# Shaping a nanobody against a DUF952 protein

The target is a DUF952 domain-containing protein from Pseudomonadota. Its site centres on a helix near the N-terminus, with neighbouring loop and strand residues and part of a second helix.

Target sequence: MSKIVFKIVTVREWSKATIDGVYSGSADDRRDGFIHLSAQHQLPGTLEKHFKDKGDLVLIAFEASTLGPELKWEQSRGGDLFPHLYGNLSVSEAMWQRHLQNDENGIPRIEEEWFVC

Starting nanobody: QVQLQESGGGLVQAGGSLRLSCATSTHLSSIYAIAWFRQAPGKEREFVAVLVLSDGLTDYANSVKNRFTISRDNAKNTVYLQMNSLKPEDTAVYYCAANLLYTLLKRREEYANWGQGTQVTVSS

Predicted structure:
Amino acid sequence: MSKIVFKIVTVREWSKATIDGVYSGSADDRRDGFIHLSAQHQLPGTLEKHFKDKGDLVLIAFEASTLGPELKWEQSRGGDLFPHLYGNLSVSEAMWQRHLQNDENGIPRIEEEWFVC
Amino acid sequence: QVQLQESGGGLVQAGGSLRLSCATSTHLSSIYAIAWFRQAPGKEREFVAVLVLSDGLTDYANSVKNRFTISRDNAKNTVYLQMNSLKPEDTAVYYCAANLLYTLLKRREEYANWGQGTQVTVSS
């Protein structure tokens, strides 16, 4: 199980959360009943599959232990375990935030140096 | 390094208006949010207003809602606080601050870049 989990969120949604203090999830998260998170190794696939050609995204890191028992690792149709949070994200518990720039193919780019302590 | 400079403070009668300016050393597009805080004598610095520069979201402390308006002029790299219907309770040093990190916008601890402040005094 990964020690750090990640949320990809639009700047607009995160801005509302930075004002309110909590993030309640995207429209998809609310429809599904939990916040979709990613482990580090799942980010490239998630970005390509779900966030291609999306602008104005932020990557937010959380320590999994601070999210408590409402963080569950559940199998998707692809067989991998994904972190699902049955609750809200507290903005004050975020470890760091990074604005994402798209590469030449429209896929949001992550940098390896963000993931070293 | 973002440098911030407030101006526009002064002495005003209750019910009057002032406009404060916060000039930044960089283009506003490089800043996530600009907030105004104020500090009355013997009190902690308290949140007044915030503008998220990328999408125009604003929020205000309940004590100033409908009286204060935060706005910007990108060409001048300046954020404004229009203060109407001023009360003696609004007397304070007013500070602008920049947030570059996408963190909590109403907590003064989340701001590393501050101006030197401008005094606003509202007489009864």

All structures and rankings here come from computation, and none from measurements of binding. Numbering runs sequentially along each chain, without an antibody scheme. Each design is made from, and compared with, the best so far, called the template.

## CDR3 and the surface beside the helix

At the start, the binder's CDR1 and CDR2 meet the target helix around S15, while CDR3 spans the helix and the adjoining surface.

The design Y102F+T103L ranks far lower than the starting template. Binder Y102 lies against target W14, V58, Q97 and H99, whereas T103 only grazes the target. The variant has no reliable pose, so contacts cannot show whether the lost hydroxyl or the bulkier leucine is responsible.

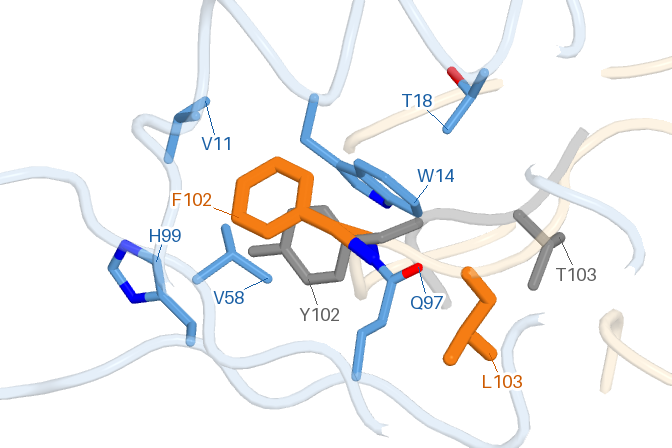
Y102F+T103L near target W14, V58, Q97 and H99, with old side chains gray, new ones orange and target residues blue. Each close-up shows one of several predicted models, with close polar atoms joined by dashes; only those that persist from model to model count as bonds in the text.

L28T+L104D also ranks far lower. Binder L28 makes no lasting contact, but L104 rests on target G21, V91 and S92. Placing a carboxylate against that uncharged patch is probably costly, though the paired swaps and an uncertain pose leave this an inference.

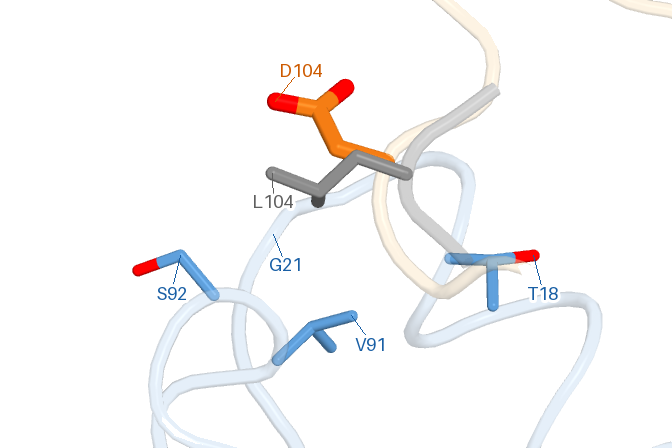
L104D laid onto the template's pose, beside target G21, V91 and S92.

L105V ranks higher and becomes the template. Valine keeps the main-chain hydrogen bond and packing with target T18, and adds contact with I19. Nearby, binder V52 shifts from target S15 to I19, binder Y32 packs against target T18, and binder Y102 reaches target V11. The shorter, branched side chain may let these loops settle more closely around the helix.

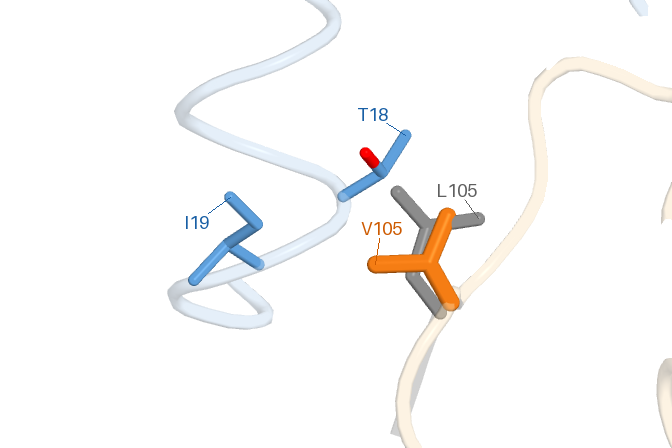
L105V beside target T18 and I19.

With D59G+L104N, the design ranks far lower. In the template, binder D59 touches target I19, and binder L104 covers target V91 and S92; the variant cannot be placed reliably. Neutral asparagine accompanies a large drop just as aspartate does, suggesting that position 104 needs a nonpolar side chain, although glycine at 59 also removes a contacting group.

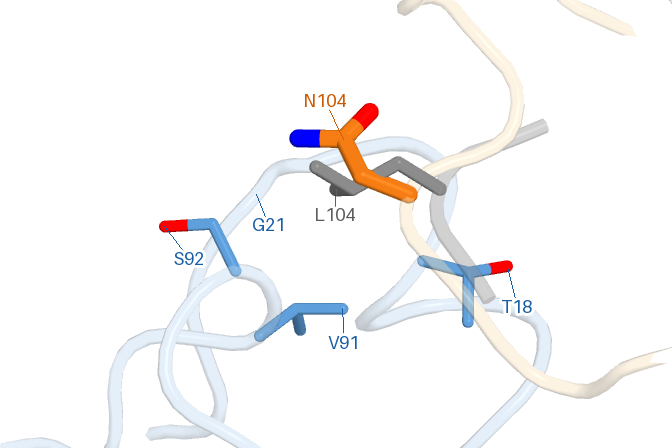
L104N beside target G21, V91 and S92.

## The three loops along the helix

Y32N+L57E ranks far below the template. Binder Y32 hydrogen-bonds to target S15 and T18, while binder L57 lies across target S15, K16 and I19. No dependable pose emerges. Asparagine may be too short to replace tyrosine, and glutamate puts charge where leucine offers nonpolar packing.

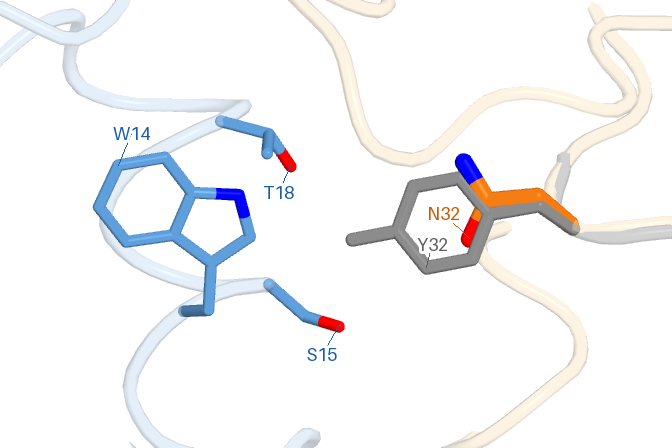
Y32N overlaid on the template's pose, near target W14, S15 and T18.

D55E+Y102F ranks higher, and both swaps join V105 in the template. Binder D55 touches target R12 and hydrogen-bonds to S15. One methylene longer, E55 gives up that bond but forms a salt bridge and a backbone hydrogen bond with target R12, and packs against both V11 and R12. These gains plausibly outweigh its closeness to the like-charged target D56.

Binder F102 keeps the tyrosine's contacts, including the backbone hydrogen bond to target W14, so the hydroxyl appears dispensable. Neither swap is tested alone, but the result casts suspicion on T103L in the earlier pairing.

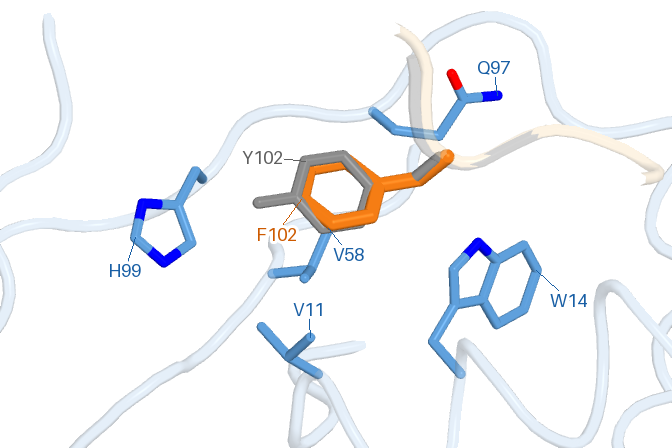
Y102F among target V11, W14, V58, Q97 and H99.

The combination Y32F+L104I+V105L ranks lower. Binder F32 still packs against target S15 and T18 but, lacking a hydroxyl, loses both hydrogen bonds. Binder I104 loses target G21, and binder L105 loses target I19. Binder F102 gains target T18 while giving up V11 and its bond to W14. The missing hydrogen bonds are a plausible cause, though any of the three swaps could contribute.

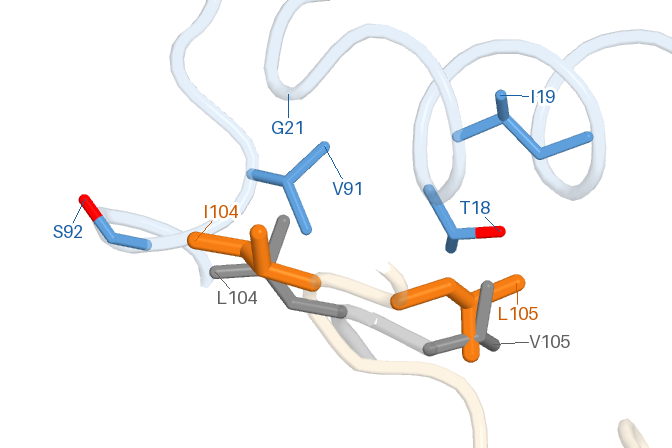
L104I+V105L beside target T18, I19, G21, V91 and S92.

N99V+V105L+A112H ranks higher and is carried forward, returning leucine to position 105. Here leucine holds the same contacts as valine, with target T18 and I19, while binder positions 99 and 112 have no persistent target contact before or after. Binder L57 trades target I19 for R12, binder F102 gains target T18 but loses its bond to W14, and binder Y32 stops packing against target T18.

These mixed changes do not clearly explain the gain. An indirect effect on the shape of CDR3 is possible, and the choice between valine and leucine at 105 may depend on its surroundings.

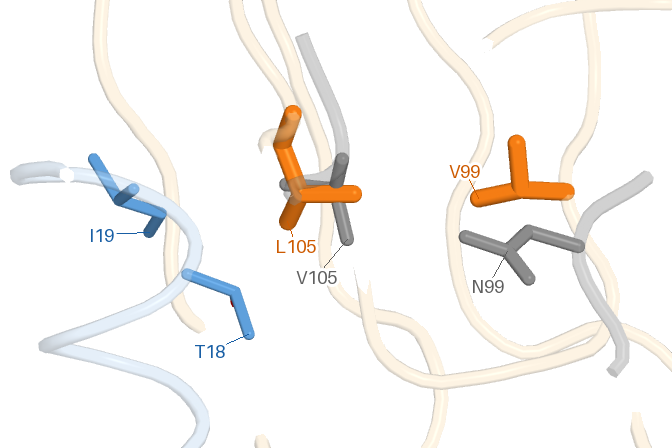
V105L+N99V, with target T18 and I19.

Y32P+D59Y ranks far lower than this new template. Proline removes the ring and hydroxyl with which binder Y32 engages target S15 and T18, and it constrains the CDR1 backbone. Tyrosine at binder position 59 may crowd target I19. Either could explain why the prediction finds no convincing pose.

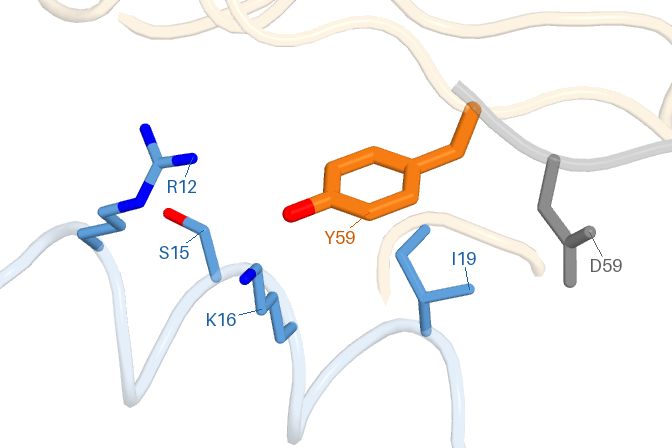
D59Y near target R12, S15, K16 and I19.

## CDR2 and the surface around target W14

For S54R+F102H+L105R, the ranking is far lower. Binder S54 only brushes target V11, but binder F102 spans target V11, W14, T18, V58, Q97 and H99, and binder L105 covers target T18 and I19. Histidine and arginine make these two packing positions more polar, which probably suits them poorly, though the variant's placement is uncertain.

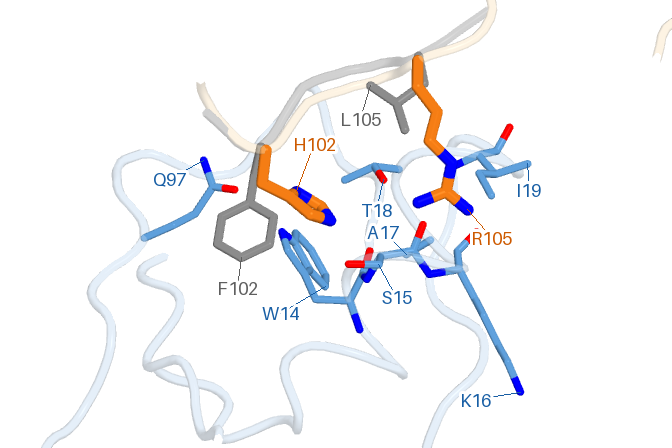
F102H+L105R superimposed on the template's pose, near target W14, T18, I19 and Q97.

V52I+E55R+D59P likewise ranks far lower. Reversing the charge at binder position 55 replaces the salt bridge to target R12 with likely repulsion. The other swaps alter two binder residues that touch target I19, so without a reliable pose the charge cannot take all the blame.

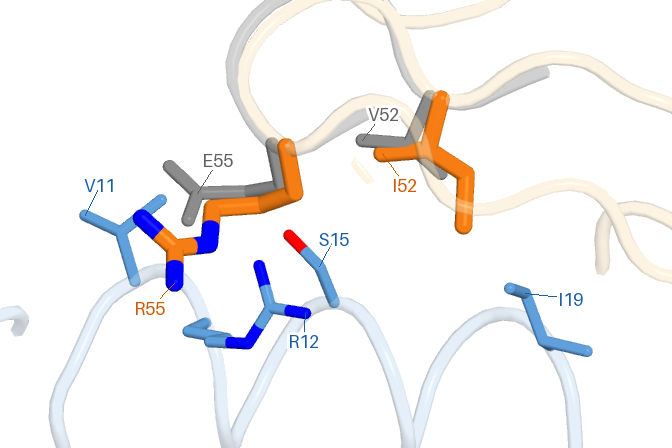
E55R+V52I laid onto the template's pose, beside target V11, R12, S15 and I19.

The design S54P+F102R+K106R ranks far below the template. Binder S54 and K106 hardly meet the target, making F102 the main contact altered. A flexible, charged arginine is probably a poor substitute for a ring against target W14 and V58, although proline could also distort CDR2. The pose remains unresolved.

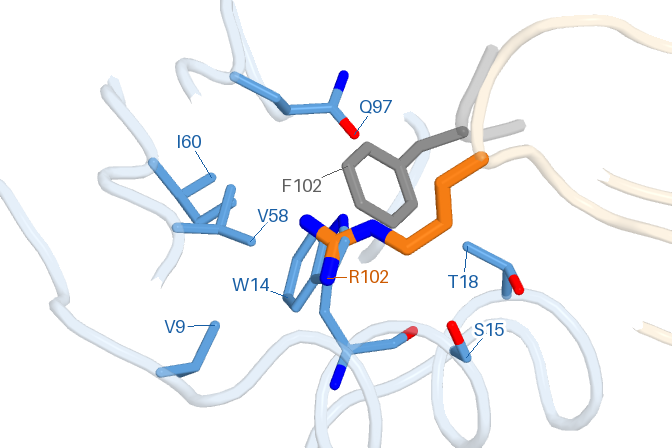
F102R overlaid on the template's pose, near target W14, T18, V58 and Q97.

## Packing and backbone contacts from target R12 to I19

L57I+L104P+L105Q ranks far lower. The three binder leucines normally cover target R12, S15 and K16; G21, V91 and S92; and T18 and I19, respectively. Isoleucine moves a branch point, proline restricts the backbone, and glutamine adds polarity. No trustworthy pose is available to separate these effects.

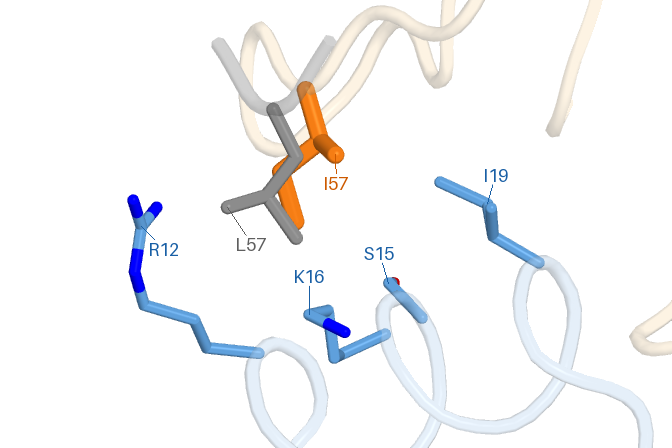
L57I beside target R12, S15, K16 and I19.

With E55S+L57W+T103L, the design again ranks far lower. Serine cannot form the salt bridge to target R12, and tryptophan may be too large for leucine's place on the helix. T103L appears in a second design without a settled pose, though never on its own.

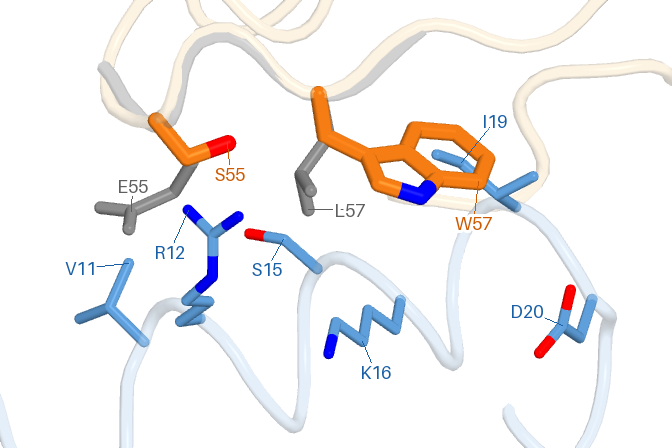
L57W+E55S superimposed on the template's pose, near target R12, S15, K16 and I19.

F102Y+L105P ranks far lower too. Binder P105 still touches target T18 and I19, but the main-chain hydrogen bond to T18 disappears, consistent with proline's lack of an amide hydrogen. Binder Y102 misses target V11 and T18, and binder Y32 loses its bond to target S15. Because tyrosine serves at 102 in earlier templates, proline is the likelier cause.

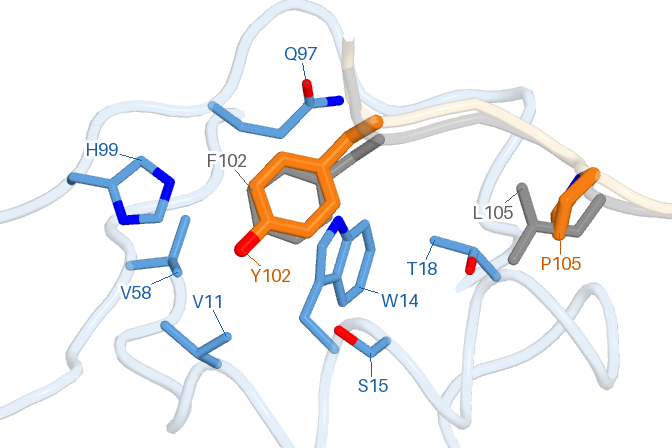
F102Y+L105P with target V11, W14, S15, T18, V58, Q97 and H99.

## The whole interface

The best design carries D55E+N99V+Y102F+A112H, with position 105 back at leucine. It ranks far higher than the start, and its interface is predicted with confidence.

Final nanobody: QVQLQESGGGLVQAGGSLRLSCATSTHLSSIYAIAWFRQAPGKEREFVAVLVLSEGLTDYANSVKNRFTISRDNAKNTVYLQMNSLKPEDTAVYYCAAVLLFTLLKRREEYHNWGQGTQVTVSS

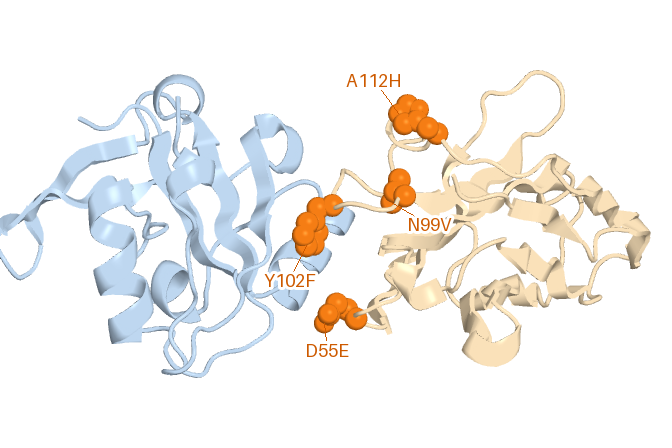
The final complex, with the target pale blue, the binder pale orange and side chains that differ from the start as orange spheres.

The predictions favor a binder with a nonpolar CDR3 face: an aromatic ring at 102, phenylalanine in the best design, against target W14 and V58; leucine at 104 against target G21, V91 and S92; and leucine or valine at 105, with its backbone free to bond to target T18. Along the helix, they favor binder Y32 for hydrogen bonds to target S15 and T18, an acidic residue at 55, preferably glutamate, facing target R12, and retention of binder V52, L57 and D59 for packing.

The warnings come from combined swaps and are less certain individually. The predictions argue against charged or strongly polar side chains at binder positions 102, 104 and 105, proline at contacting positions, loss of the hydroxyl at 32, positive charge at 55, and extra bulk at 57, 59 or 103.